Client: The target is a DUF6984 family protein from Nitrospirillum amazonense: MSERALSSKELLIIRKFAERLDPGKRQILIQDMENAVVESTRANGEVIKLRINGYARPSYHGQHSYSPGGVLLDADHTEIEVVLYADENDRLLELEFIRREEGDIIEPQWNTLRFLW

The starting minibinder is: MARLIIRDEDGREIFAEASDANDYEFEKDGVRVIIELLNDYLALVRLFDPSGEETEMPGRSFISKKGNLVVKARDPYGERYYIKVEQ

Here is the predicted structure of the unmutated complex.
């Protein structure tokens, strides 16, 4: 799978997470975003893995999510969480969309996207 | 009685065990699995091998419409796991 630039939607989401962070952490996240490419996607685009130019990510990297996350609705009105991850070095890692019900995402209703801050 | 199932991203069942005692601790063949609910959205799945060495898998948790606890978790290599506790 070929690498690609982040989409405008992906950039918008990351900027939303950044705006709630302390200035130092915000600067790191924005700089990581500006140096990132989409390395791969998994689960029909539900997981978007990012690679940062100039950063050698350890294979045993852990993760933590920025909190709180975003939410949107699936076609059946189930919530989908929008989760941004960093690794244990606080470097931008992945964007994930998580349906809060058993079964696969059906069809995200993007006009319902909101952030919980 | 509760039944824990852990599946990898390919859907392969990598652990399954029942417990009469509670919904959050399971043991089979010296391997222990403990589920800690941190809040309405987050859980930590703790795996202990027979030597007692722990792997922590933080994840997002919810209760499904069927009443199952579900945790969508990740290991330290970033691999995804689906954990479900059925009644």

Consultant: All structures and outcomes here are predictions, untested by experiment.

Client: Binder S64 touches and hydrogen-bonds to target E102. Say we make S64Q: gain, loss, or no real change in binding?

Consultant: A large predicted loss, so S64 stays. Q64 only grazes target E101 and E102, without that hydrogen bond. Glutamine is probably too long to place its polar end where serine's hydroxyl sits.

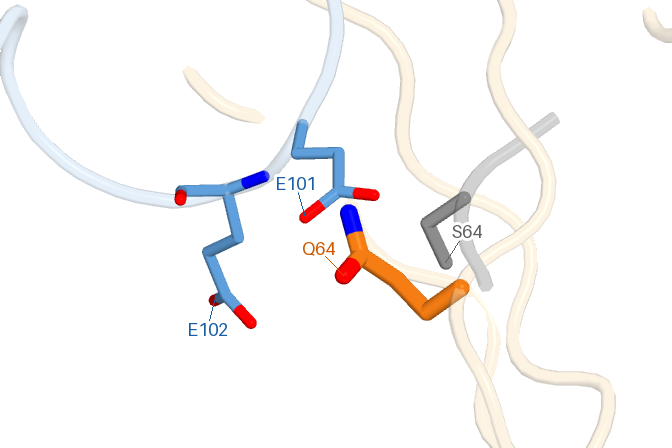
S64Q near target E101 and E102, with the old side chain gray, the new one orange and target residues blue. These views use one predicted model apiece and draw its polar contacts as dashes; the text counts only contacts that most of the models share.

Client: Y41, in a binder loop, rests against target E81 and R100. If I introduce Y41H, does binding go down?

Consultant: No, it is predicted to hold steady, and the swap is not adopted. H41 still touches target R100, so a smaller ring seems to serve about as well.

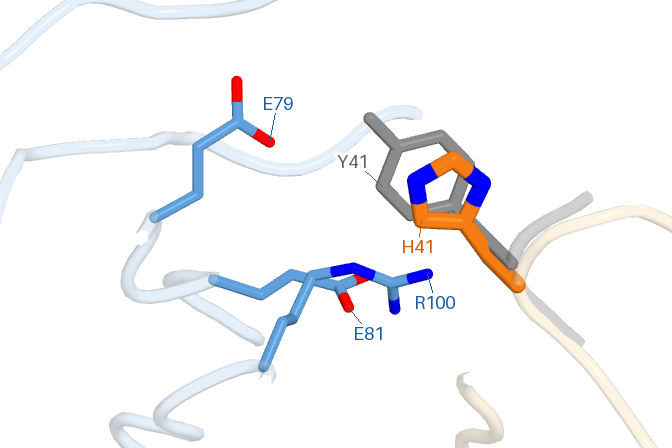
Y41H near target E79, E81 and R100.

Client: Could you say whether replacing that same tyrosine through Y41R makes the binder attach better?

Consultant: Yes, it is predicted to attach better. R41 forms salt bridges with target E79 and E81 while still touching target R100. Attraction to the two acids plausibly outweighs repulsion between the arginines. This variant becomes the best design so far.

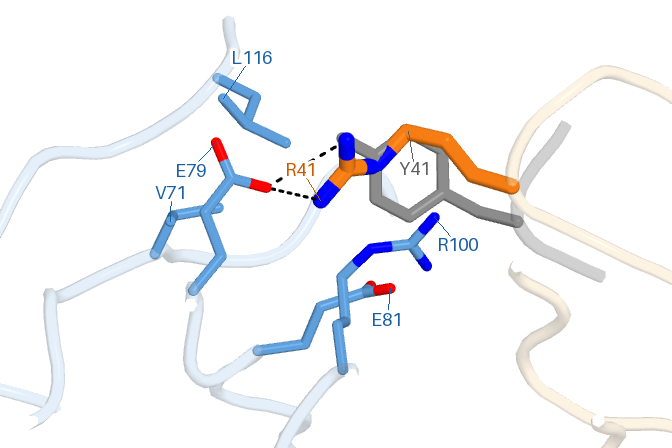
Y41R near target V71, E79, E81, R100 and L116.

Client: Binder P50 sits in a loop with no lasting target contact. P50E: keep or toss?

Consultant: Either, since predicted binding is unaffected; P50 stays. E50 finds no stable partner on the target, which may be why the added charge matters little.

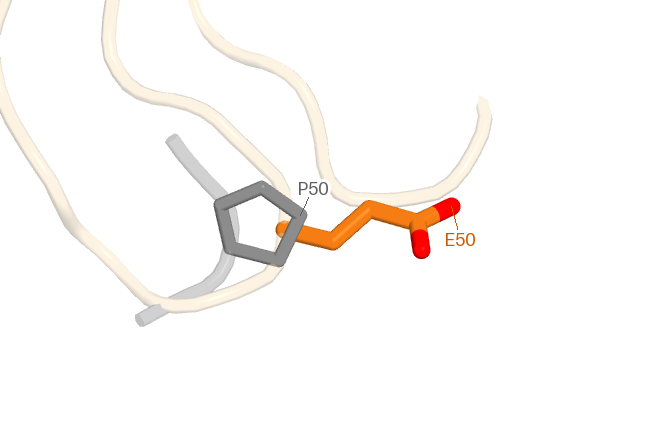
P50E, with no target residue near enough to show.

Client: Binder F62 lies on a strand against target R100 and E101. True or false: F62P would boost affinity.

Consultant: False; predicted affinity falls sharply, so F62 stays. The variant cannot be placed reliably on the target. Proline removes both the aromatic ring and a backbone hydrogen-bond donor, so lost packing and a distorted strand are both plausible causes.

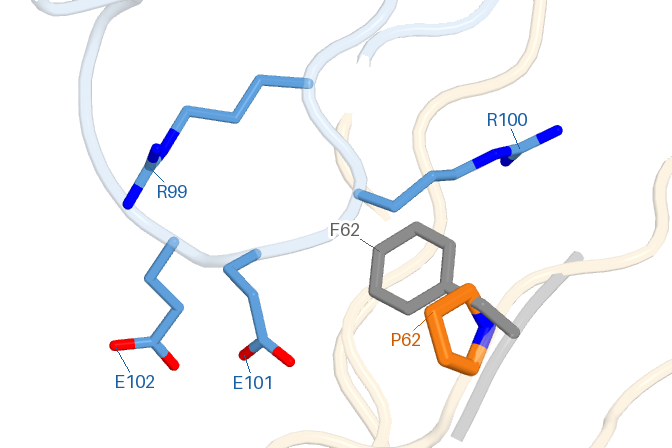
F62P with target R99, R100, E101 and E102.

Client: Binder loop residue E9 leans on target R42 and forms a salt bridge with it. With E9D, gain, loss, or no real change?

Consultant: No real change is predicted, and E9 stays. The shorter D9 gives up the packing but retains the salt bridge, suggesting that either acid can serve here.

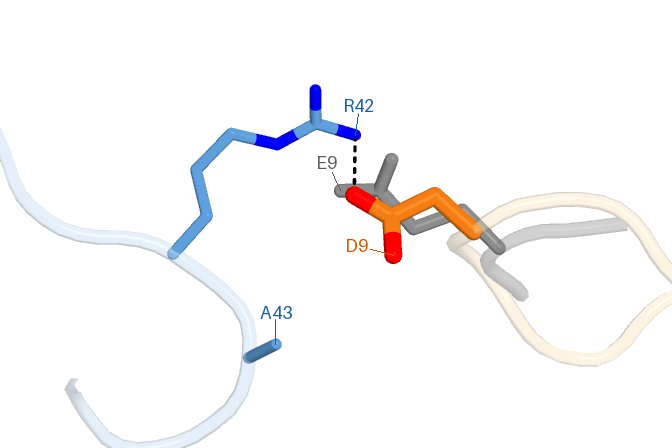
E9D near target R42 and A43.

Client: D75, on a binder strand, just brushes target Q63. If I introduce D75Y, does binding go down?

Consultant: Yes, predicted binding drops, so D75 stays. Y75 makes no lasting target contact, and binder R41 loses both salt bridges. The bulky ring may disturb the interface indirectly, but its own contacts don't explain the drop.

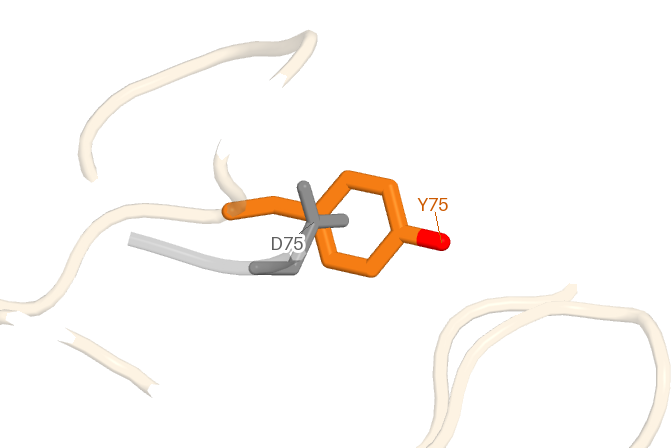
D75Y, with no target residue close enough to draw.

Client: Binder strand residue R80 forms salt bridges with target E46 and E96 and touches target V47. After R80Y, does the binder attach better?

Consultant: No, it is predicted to attach far less well, so R80 stays. Y80 still touches target V47, but both salt bridges vanish and the binder shifts position. A neutral ring apparently cannot replace a positive charge beside these acids.

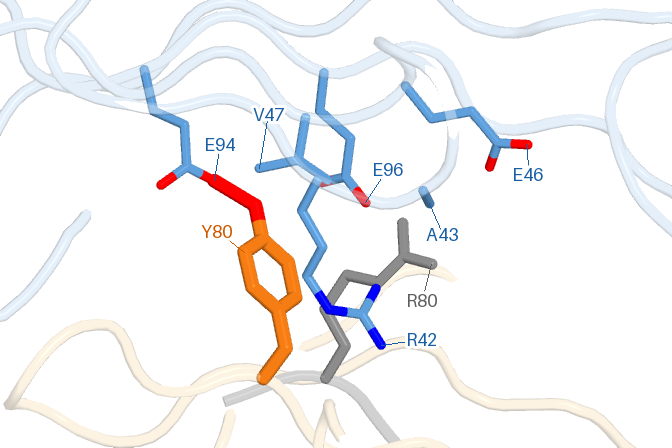
R80Y among target residues including E46, V47 and E96.

Client: Binder strand residue R60 lies against target E81, V83 and I98, making a salt bridge with the glutamate. R60A: keep or toss?

Consultant: Toss; predicted binding worsens greatly. A60 scarcely reaches target E81, I98 and R100, and binder R41 loses its salt bridges too. Arginine probably suits this spot because its long stem covers nonpolar surface while its tip pairs with the acid.

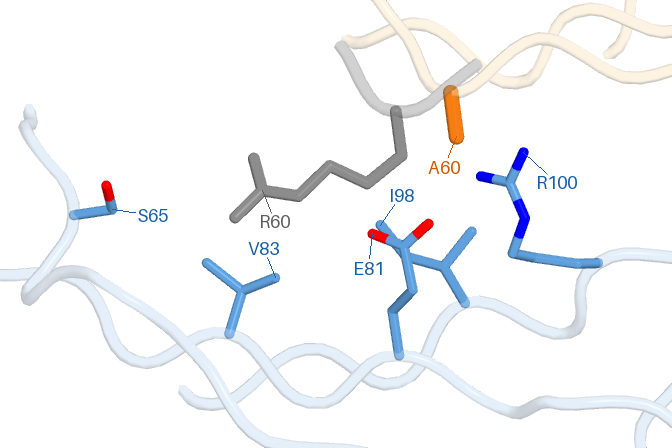
R60A near target S65, E81, V83, I98 and R100.

Client: Binder loop residue P76 lightly touches target Y60 and G62. True or false: P76A would boost affinity.

Consultant: False; predicted affinity stays level, and P76 remains. A76 grazes target G62 and Q63, so one marginal contact seems simply to replace another.

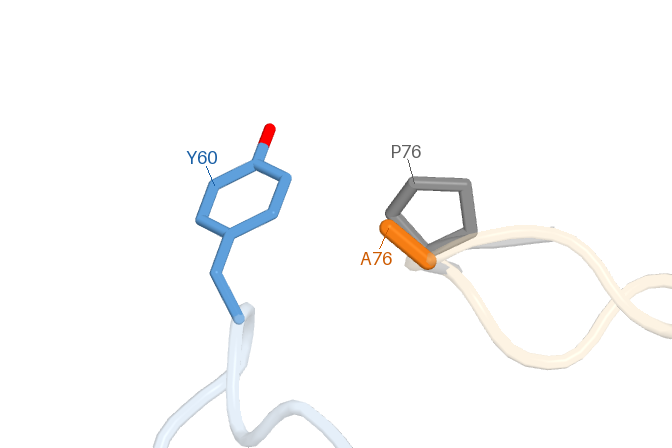
P76A near target Y60.

Client: Binder R41 pairs with target E79 and E81 and touches target R100. Say we make R41N: gain, loss, or no real change?

Consultant: A predicted loss, so R41 stays. N41 hydrogen-bonds to target R100 but forms no salt bridges. Positive charge may be what sets arginine above tyrosine, histidine and asparagine here.

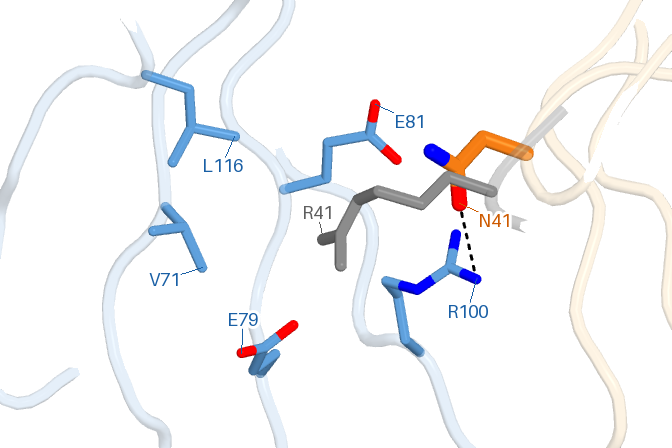
R41N near target V71, E79, E81, R100 and L116.

Client: Back at binder P76, with its faint contact with target Y60 and G62, does binding go down if I introduce P76L?

Consultant: No, it is expected to hold steady, and P76 remains. Like alanine, leucine only skims target G62 and Q63. There appears to be no pocket to reward a larger nonpolar side chain.

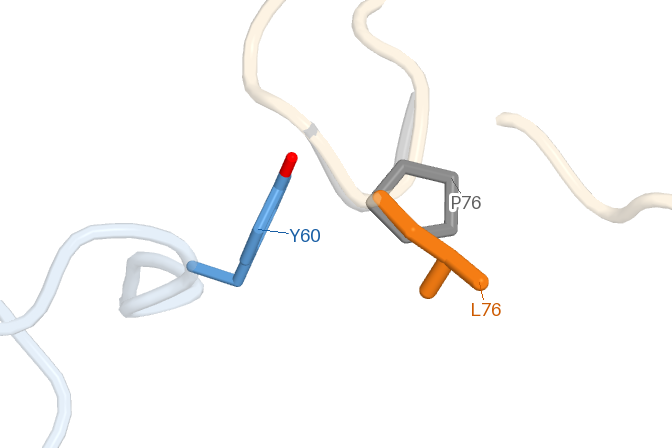
P76L near target Y60.

Client: Binder G59 is a loop residue without a stable target contact. Could you say whether the binder attaches better after G59P?

Consultant: Yes, it is predicted to attach better, so G59P joins Y41R in the best design so far. P59 has no stable target contact either, but binder M57 now rests on target Q63 and Y85, and binder E9 on target A43. Proline restricts a backbone that glycine leaves flexible, so it may hold the loop in a useful shape. The gain comes even though binder R41 loses both salt bridges.

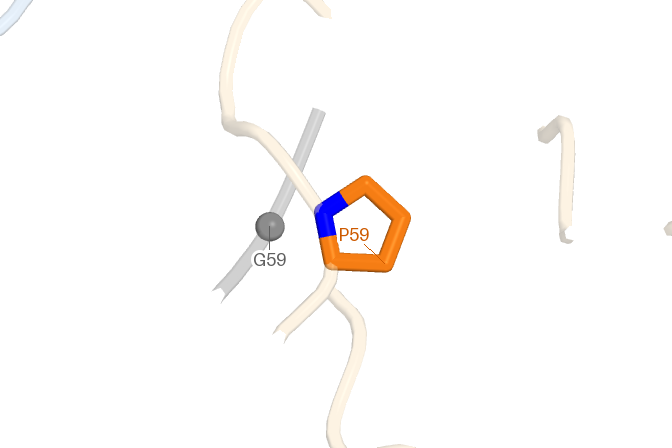
G59P, with no target residue near enough to show.

Client: Binder R80 now touches target A43, pairs with target E46 and E96, and hydrogen-bonds to the backbone of target F97. R80L: keep or toss?

Consultant: Toss; predicted binding is far worse, and no dependable bound arrangement emerges. Leucine's side chain can form neither salt bridges nor hydrogen bonds. As with tyrosine, the missing positive charge is the likely problem.

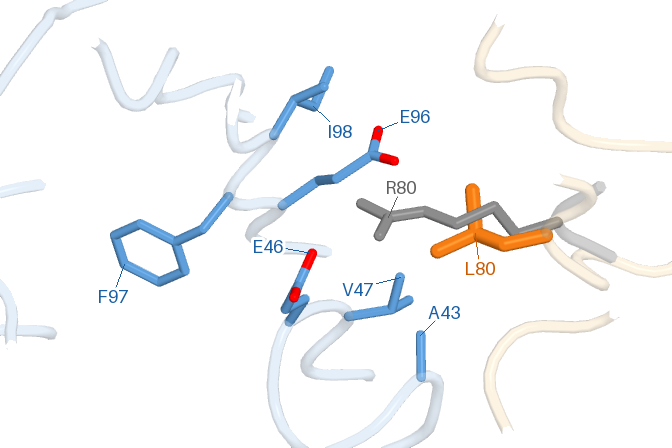
R80L overlaid on the earlier design's pose, with target A43, E46, V47, E96, F97 and I98.

Client: Binder L47 sits on a strand and has no lasting target contact. True or false: L47G would boost affinity.

Consultant: False; computed affinity drops steeply, so L47 stays. G47 doesn't engage the target either, and binder M57 loses contact with target Y85, which hardly explains so large a drop. Glycine is a poor strand former and offers nothing to pack against, so it may weaken the binder's own fold.

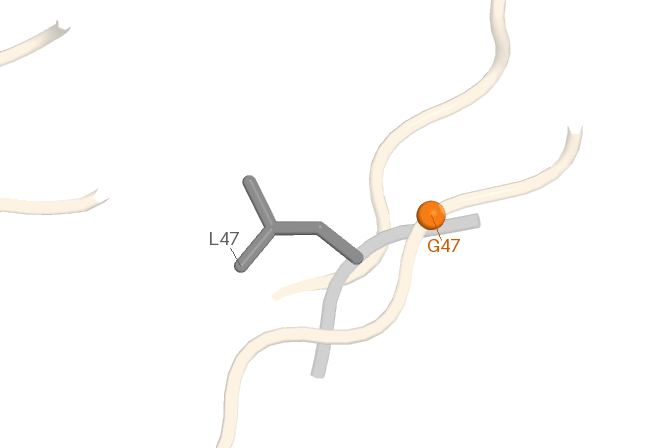
L47G, with no target residue close enough to draw.

Client: L4, on the binder's first strand, also lacks a stable target contact. With L4V, gain, loss, or no real change?

Consultant: No real change is predicted, and L4 stays. V4 likewise has no steady target partner. Valine is nonpolar and suits strands, so it probably preserves the fold.

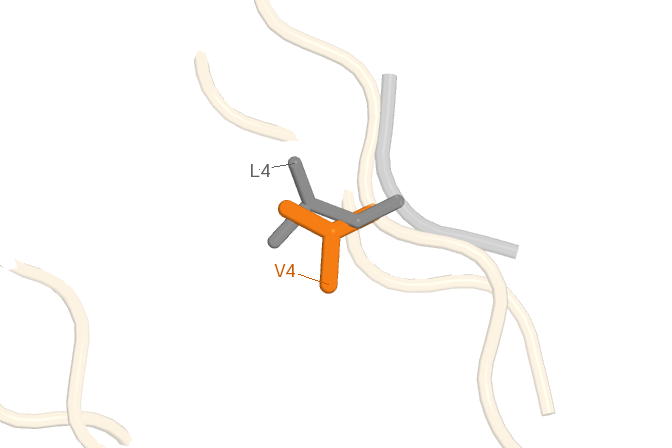
L4V, with no target residue near enough to show.

Client: Which design comes out best overall?

Consultant: The one carrying Y41R and G59P. It is predicted to bind better than the starting design, with a confidently modelled interface: MARLIIRDEDGREIFAEASDANDYEFEKDGVRVIIELLNDRLALVRLFDPSGEETEMPPRSFISKKGNLVVKARDPYGERYYIKVEQ

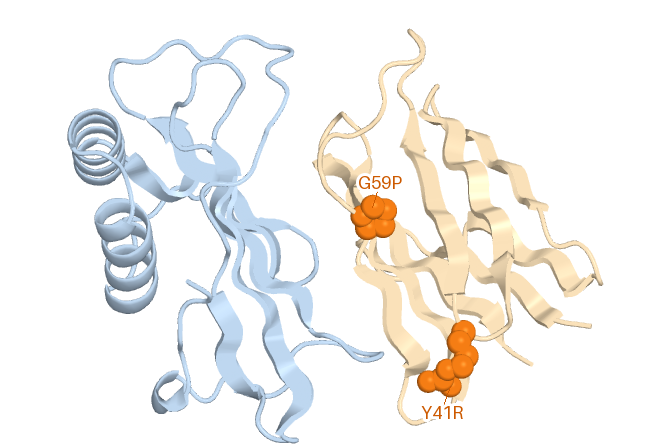
The whole final complex, with the target pale blue, the binder pale orange and the Y41R and G59P side chains as orange spheres.

Client: So what does this target want from a binder?

Consultant: The predictions favor long, positive side chains facing its acids: binder R80 against target E46 and E96, and binder R60 against target E81 and the nonpolar I98. They also favor the ring of binder F62 on target R100 and E101, though only proline is compared with it, and a small hydrogen-bonding residue, binder S64, beside target E102. Binder K65, R74 and K84 form further salt bridges, but no swap tests them.

In the binder's loops, the predictions favor proline at 59, apparently for shape, and arginine at 41, although its benefit is seen only before G59P, when its salt bridges are still present. Binder positions 4, 9, 50 and 76 tolerate the swaps tried without gaining from them. The predictions argue against removing the binder's charge at 60 or 80, adding bulk at 64 or 75, and putting strand-disrupting residues at 62 or 47, even though the latter has no steady contact with the target.